Designing a minibinder for a Rap1a immunity protein domain

The target is a Rap1a immunity protein domain-containing protein from an unclassified Synechococcus.

Target sequence: MRNQSIKTLALLGGLLLATTTAKAENPYDPNSYWFGFTAGAGATLCQSVKAGIISKANGVSVFDGIRESFETDPKITEFKDDFLVAFQILKKSPDCNGVIE

Starting binder sequence: SRERRLLPERLEEFFERAAGPPPDPPDSLIDLFVDAFELADLSDEEILERLDGPFAREAFRAFKAARRRRKERERREEEEE

Predicted starting complex, target first:
């Protein structure tokens, strides 16, 4: 029951990155897309730091870069709220301790 | 709408109706993510062995695939010049 969110995030992350389909013909909700991107990338970065693949400092730097993109990139800044929702969920994950600030 | 708060179930229903997969993220975000893994100085196989669980492995593979697709497009564009 509680594990459904983790499995769904994994499915979303994998599906989001496997596509070459033109966006104009795609009925996907852009808010759901940017929520899933943040949740998927964030969970992966946190686990990569936990596994020693990426240093904590580099993990923090990548998260800061993602946040800055939502603040400054005109193509995605309108979805900053979706980023923030996923970010709050990631902050509560033990895997992300010390990586998300 | 209110249905966005139930994102996991919404996305499952959404994919059942959608004609195709979602688009790749911007190249700058792909590069930001993949560059962090390249600093590890490990092969993709070594990274995949260390990642805990299928979720992280799938996301890693997907970001790497997106990077390869972008590089292939750039190579084709250069050859067409």
């Amino acid at each position: 029951m509680r594990n459904q969110s983790i499995k769904t995030l994994a499915l979303l992350g994998g599906l989001l990155l496997a596509t070459t389909t033109a966006k104009a013909e795609n009925p996907y909700d852009p808010n759901s897309y940017w929520f899933g991107f943040t949740a998927g990338a964030g969970a992966t970065l946190c686990q990569s730091v936990k596994a020693g693949i990426i240093s904590k400092a580099n993990g923090v730097s990548v998260f800061d870069g993602i946040r800055e993109s939502f603040e400054t990139d005109p193509k995605i800044t309108e979805f900053k709220d979706d980023f923030l929702v996923a970010f709050q969920i990631l902050k509560k994950s033990p895997d992300c301790n010390g990586v998300i600030e | 709408s209110r249905e966005r708060r139930l994102l996991p179930e919404r996305l499952e229903e959404f994919f059942e109706r959608a004609a195709g997969p979602p688009p790749d993220p911007p190249d700058s975000l792909i590069d930001l993510f993949v560059d962090a893994f390249e600093l590890a100085d490990l092969s993709d196989e070594e990274i995949l062995e260390r990642l805990d669980g299928p979720f992280a492995r799938e996301a890693f593979r997907a970001f790497k695939a997106a990077r390869r697709r972008r590089k292939e497009r750039e190579r084709r564009e250069e050859e067409e010049e």

Every structure and binding outcome here is a prediction from a modeled interface, not a measurement.

1. Q: What follows from mutating proline 21 to alanine in a binder loop? A: Predicted binding is unchanged. Alanine allows more backbone freedom than proline, but neither version has a reliable placement on the target. The starting design remains the current lead.

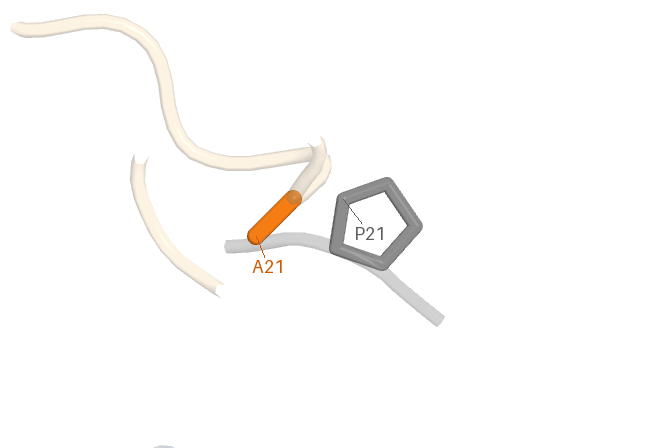
Proline 21 to alanine, with the old side chain gray and the new one orange; target residues, blue in other close-ups, are too distant to appear. In every panel, a dashed line is a polar contact in that particular model; the text follows the consensus of the predictions, so the two can differ.

2. Q: How does the binder fare with aspartate 52 to tyrosine, in another loop? A: Predicted binding is reduced, so the mutation is dropped. An aromatic ring replaces a small acid, but both poses are too uncertain for contacts to explain the decline.

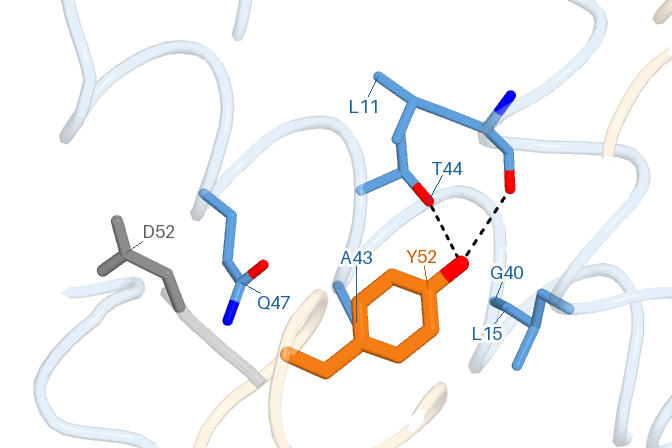
Aspartate 52 to tyrosine, with target Gly40, Ala43, Thr44 and Gln47.

3. Q: What does leucine 39 to glutamate do in the binder's second helix? A: It leaves predicted binding about the same. With either a hydrophobic or a charged side chain here, the binder finds no convincing pose. Leu39 stays.

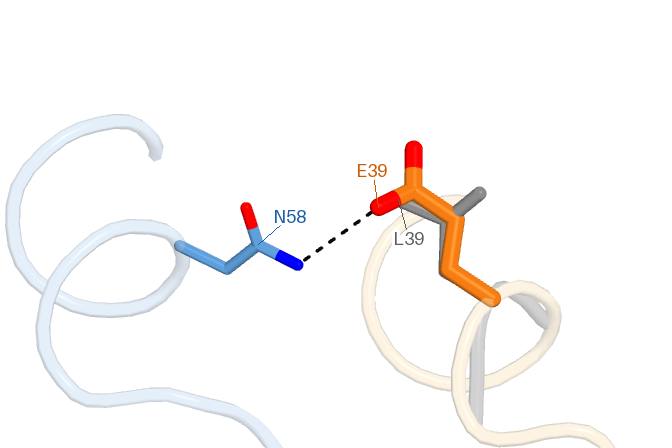
Leucine 39 to glutamate, with target Asn58.

4. Q: What if the binder's loop takes proline 21 to phenylalanine? A: Predicted binding is essentially unchanged. The ring offers more nonpolar surface, yet docking remains uncertain, and the current lead stands.

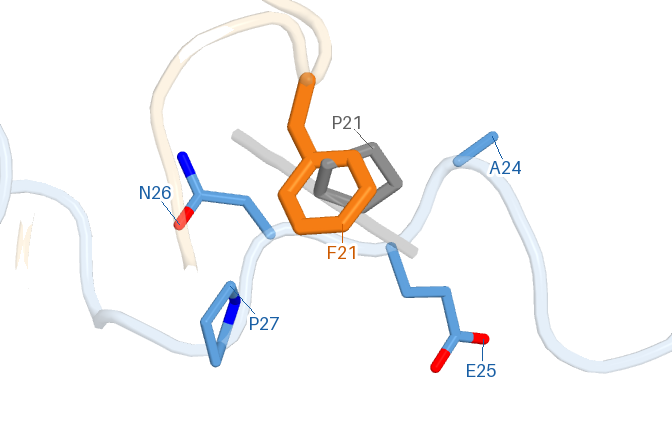
Proline 21 to phenylalanine, with target Ala24, Glu25, Asn26 and Pro27.

5. Q: How does proline 21 to glutamate compare at that binder position? A: Predicted binding again holds level, with no dependable pose. Small, aromatic and acidic replacements all behave alike, suggesting that this position is not what limits the starting design. Pro21 is retained.

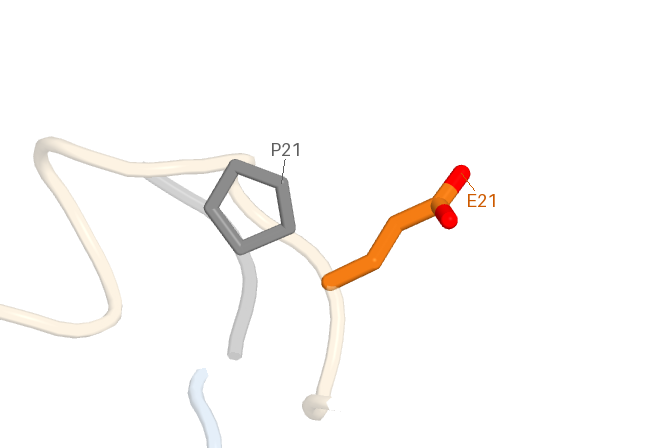
Proline 21 to glutamate, with no target residue near enough to draw.

6. Q: What comes of alanine 18 to leucine in the binder's first helix? A: There is no clear change in predicted binding. Leucine suits a helix and adds hydrophobic bulk, but the binder's placement is still unresolved. The mutation is set aside.

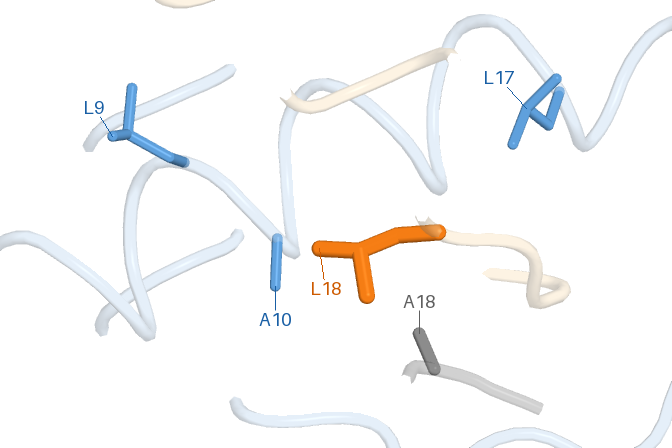
Alanine 18 to leucine, with target Leu9, Ala10 and Leu17.

7. Q: What is the effect of glycine 53 to threonine in a binder loop? A: Predicted binding is improved. A defined pose emerges, in which binder Thr53 hydrogen-bonds to Gln47 on a target helix. Threonine brings a hydroxyl suited to glutamine's amide and is less flexible than glycine; either property may help. This design becomes the current lead.

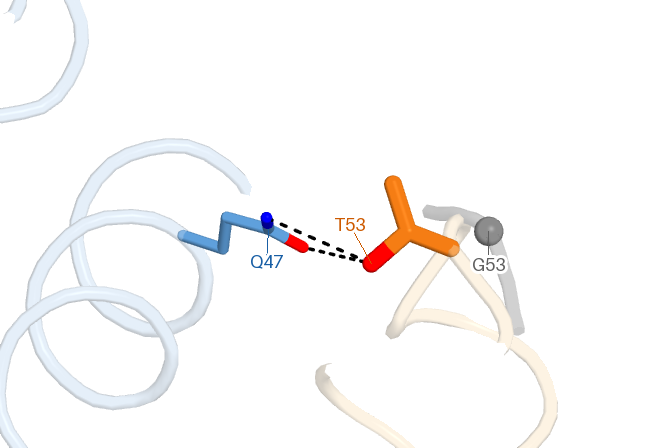
Glycine 53 to threonine, with target Gln47.

8. Q: How does phenylalanine 14 to glycine, in the binder's first helix, affect the complex? A: It is predicted to stabilize the complex greatly. Neither residue touches the target consistently, so the effect appears indirect. The pose shifts: binder Phe37 and Leu51 now rest against target Thr44, and the backbone of binder Asp52 hydrogen-bonds to target Gln47. Binder Leu51 leaves target Ile53, and binder Ala59 leaves target Thr44. Removing the ring may let the binder settle differently. The current lead now carries Gly14 and Thr53.

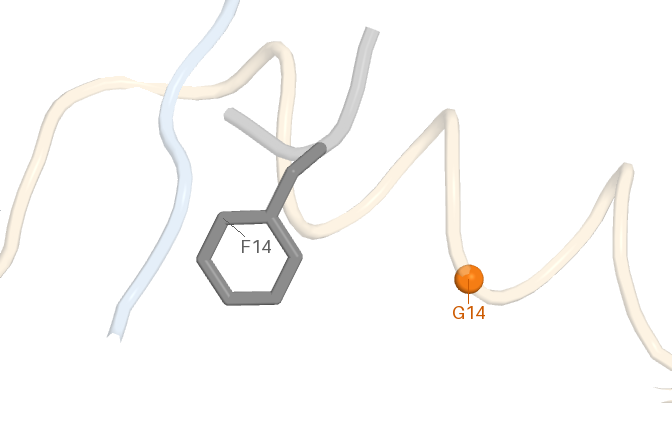
Phenylalanine 14 to glycine, with no target residue within drawing range.

9. Q: What happens with leucine 32 to lysine in the binder's second helix? A: Predicted binding is about unchanged. Leucine lies against target Val62, Gly65 and Ile66, whereas lysine, in a shifted pose, keeps only Gly65. The lost packing seems to matter little, perhaps because this site is exposed enough to tolerate a charge. Leu32 stays.

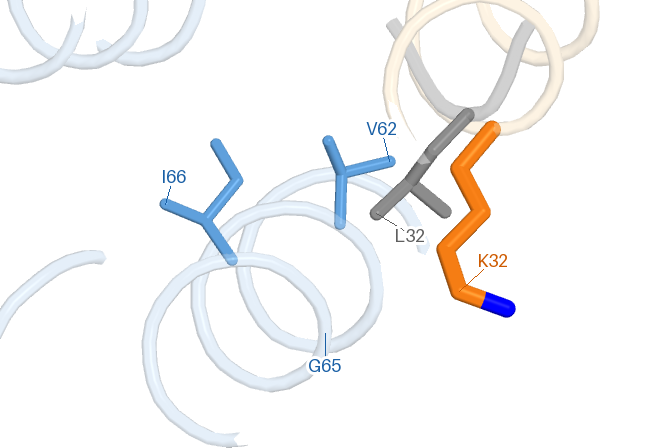
Leucine 32 to lysine, with target Val62, Gly65 and Ile66.

10. Q: What results from aspartate 24 to serine in the binder's proline-rich loop? A: Predicted binding is sharply reduced. Aspartate only grazes target Tyr33, and serine brushes Tyr33 and Trp34. The pose shifts and binder Asp52 moves away from the like-charged target Asp95, which would ordinarily help. The contacts therefore do not explain the loss. Asp24 is kept.

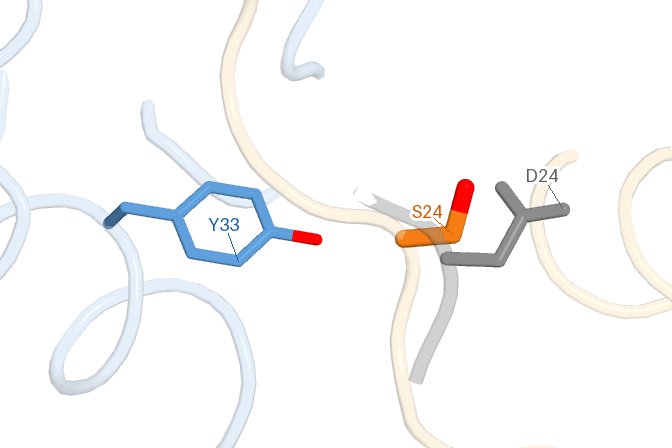
Aspartate 24 to serine, with target Tyr33.

11. Q: Where does leucine 29 to alanine, in the binder's second helix, leave the design? A: Predicted binding is improved. Leucine contacts target Phe37, Ile66 and Ser69. In a shifted pose, alanine keeps Ile66, meets Phe70 and forms a backbone hydrogen bond to Ser69. Binder Pro25 and Pro26 also reach target Phe70, and Pro26 trades target Trp34 for Asp73. Binder Leu32 loses target Val62, and binder Ile47 loses target Ile53. The smaller side chain probably lets the helix and preceding loop nestle closer. Ala29 joins the current lead.

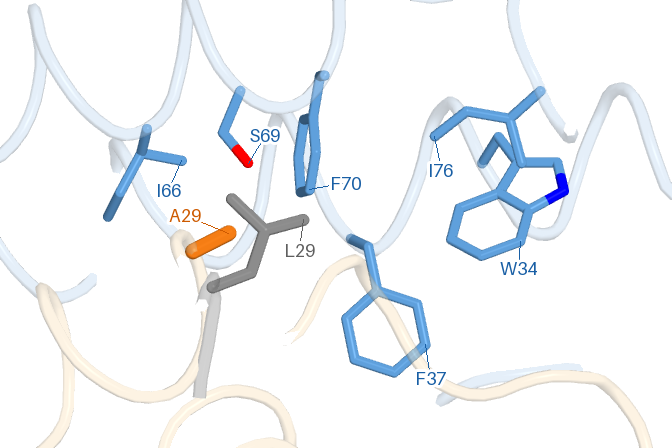
Leucine 29 to alanine, with target Phe37, Ile66, Ser69 and Phe70.

12. Q: What does aspartate 24 to phenylalanine do in the binder's loop? A: It is predicted to destabilize the complex severely. Aspartate skims target Tyr33 and Trp34, while phenylalanine reaches target Phe79 in an altered pose. Binder Arg17, Pro26 and Ala29 gain contacts with target Tyr28, Trp34 and Phe37, respectively. However, binder Pro22 loses target Tyr28, binder Pro25 loses target Trp34, and the backbone hydrogen bond from binder Pro23 to target Tyr33 disappears. Since serine also fares badly, aspartate's charge or influence on loop shape may matter more than its contacts. The current lead keeps it.

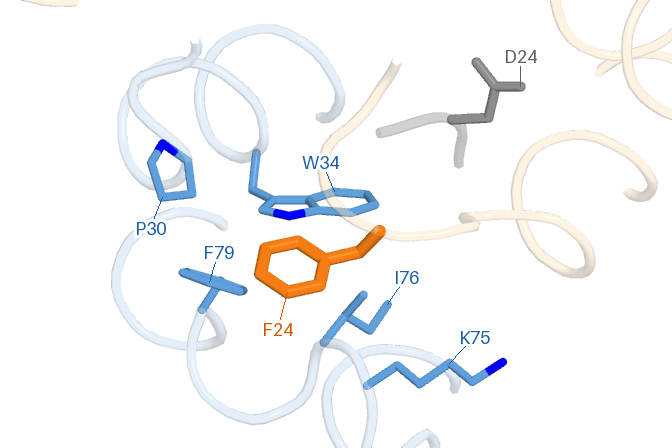
Aspartate 24 to phenylalanine, with target Trp34, Ile76 and Phe79.

13. Q: What is the outcome of glutamate 9 to arginine, in a loop near the binder's N-terminus? A: Predicted binding stays level. The pose moves, but neither side chain has a lasting contact with the target, which may be why reversing the charge matters little. The mutation is not adopted.

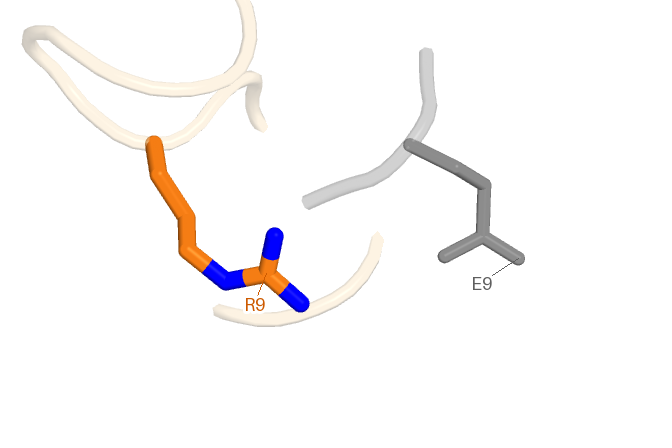
Glutamate 9 to arginine, with no target residue close enough to show.

14. Q: How does the design respond to phenylalanine 37 to isoleucine in the binder's second helix? A: Predicted binding is greatly reduced. The binder's ring covers target Thr44, Leu45, Ser48, Ile53 and Ile54; with isoleucine, there is no longer a trustworthy pose. Isoleucine is also hydrophobic, but shorter and branched near the backbone, so it probably cannot span this patch. Binder Phe37 stays.

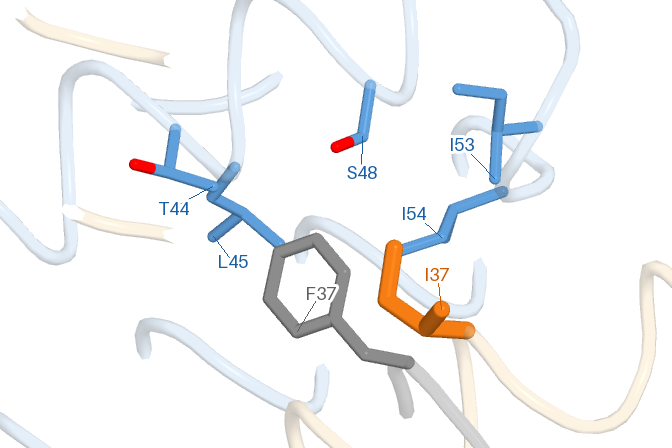
Phenylalanine 37 to isoleucine, with target Thr44, Leu45, Ser48, Ile53 and Ile54.

15. Q: What about phenylalanine 33 to tryptophan, a turn earlier on that binder helix? A: A large destabilization of the complex is predicted. Phenylalanine fits against target Ala41, Thr44, Leu45 and Ile66. Tryptophan keeps Ala41 and Thr44 but exchanges the others for Val62. Binder Pro25 and Pro26 lose target Phe70, and Pro25 loses target Trp34, although binder Pro26 and Ile47 regain target Trp34 and Ile53, respectively. The larger ring seems to fit poorly and disturb the loop. Phe33 is retained.

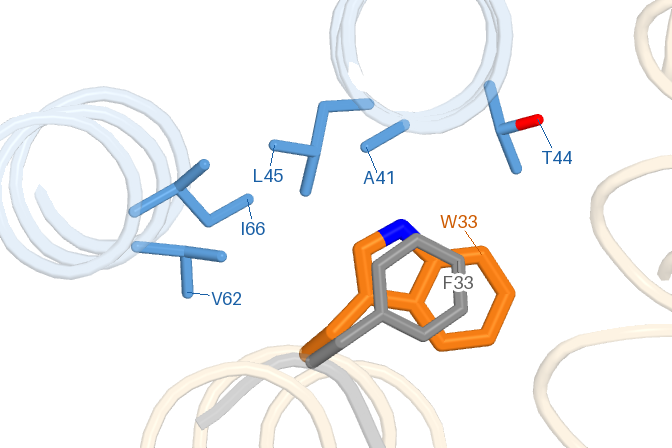
Phenylalanine 33 to tryptophan, with target Ala41, Thr44, Leu45, Val62 and Ile66.

16. Q: What follows from phenylalanine 63 to methionine in the binder's fourth helix? A: Predicted binding is reduced. The ring touches target Phe37 and Ala41, while methionine reaches only Phe37. A flexible chain likely covers this nonpolar surface less well than a flat ring. The current lead is unaltered.

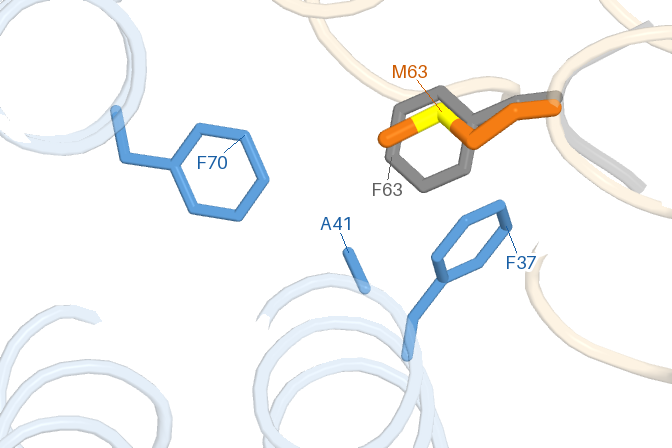
Phenylalanine 63 to methionine, with target Phe37, Ala41 and Phe70.

17. Q: What does proline 25 to alanine do in the binder's loop? A: It is predicted to destabilize the complex. Proline nestles among target Trp34, Phe37 and Phe70, whereas alanine merely grazes Trp34. As the pose shifts, binder Pro21, Pro22 and Ile47 pick up target Phe37, Trp34 and Ile53, respectively, but binder Pro23 loses its hydrogen bond to target Tyr33, and binder Ala62 leaves target Phe37. Proline probably both stiffens the loop and complements the aromatic rings, so it stays.

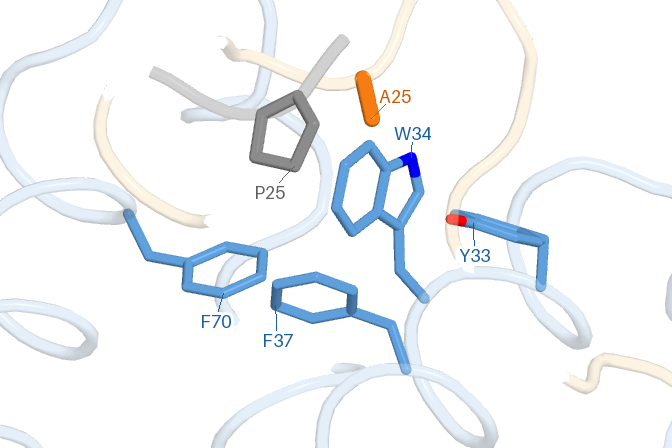
Proline 25 to alanine, with target Tyr33, Trp34, Phe37 and Phe70.

Design 11 is the best overall, combining glycine 53 to threonine, phenylalanine 14 to glycine and leucine 29 to alanine. Its interface is confidently modeled, and its predicted binding is far better than at the start.

Final binder sequence: SRERRLLPERLEEGFERAAGPPPDPPDSAIDLFVDAFELADLSDEEILERLDTPFAREAFRAFKAARRRRKERERREEEEE

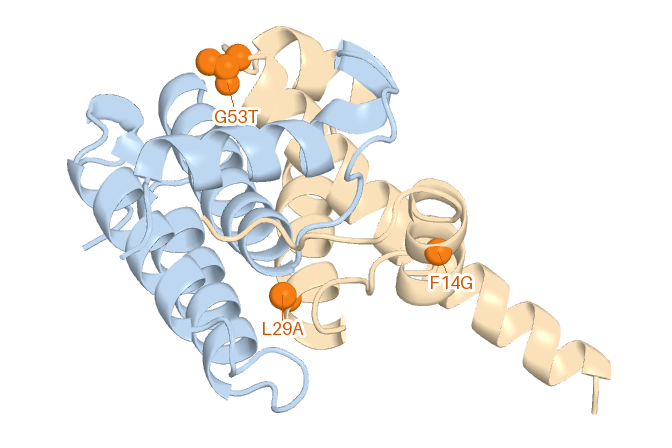
The final complex, with the target pale blue, the binder pale orange and side chains that differ from the start as orange spheres.

The predictions favor phenylalanine at binder positions 33, 37 and 63, covering the largely nonpolar target surface around Phe37, Ala41, Thr44, Leu45, Ile53 and Ile66. They favor a proline-rich binder loop against target Tyr28, Tyr33, Trp34 and Phe70, with Pro25 among the rings and Asp24 preserved beside it. Binder position 29 does better as a small alanine whose backbone bonds to target Ser69, and position 53 as a threonine bonding to target Gln47. Glycine at binder position 14 appears to help indirectly. Binder Phe55, Ala56 and Ala59 add packing around target Gly40 and Ala43, though they are untested by mutation.

The predictions argue against treating hydrophobic side chains as interchangeable: tryptophan at binder position 33, isoleucine at 37 and methionine at 63 all lose ground. They also disfavor replacing binder Pro25 or Asp24, even though the aspartate hardly meets the target.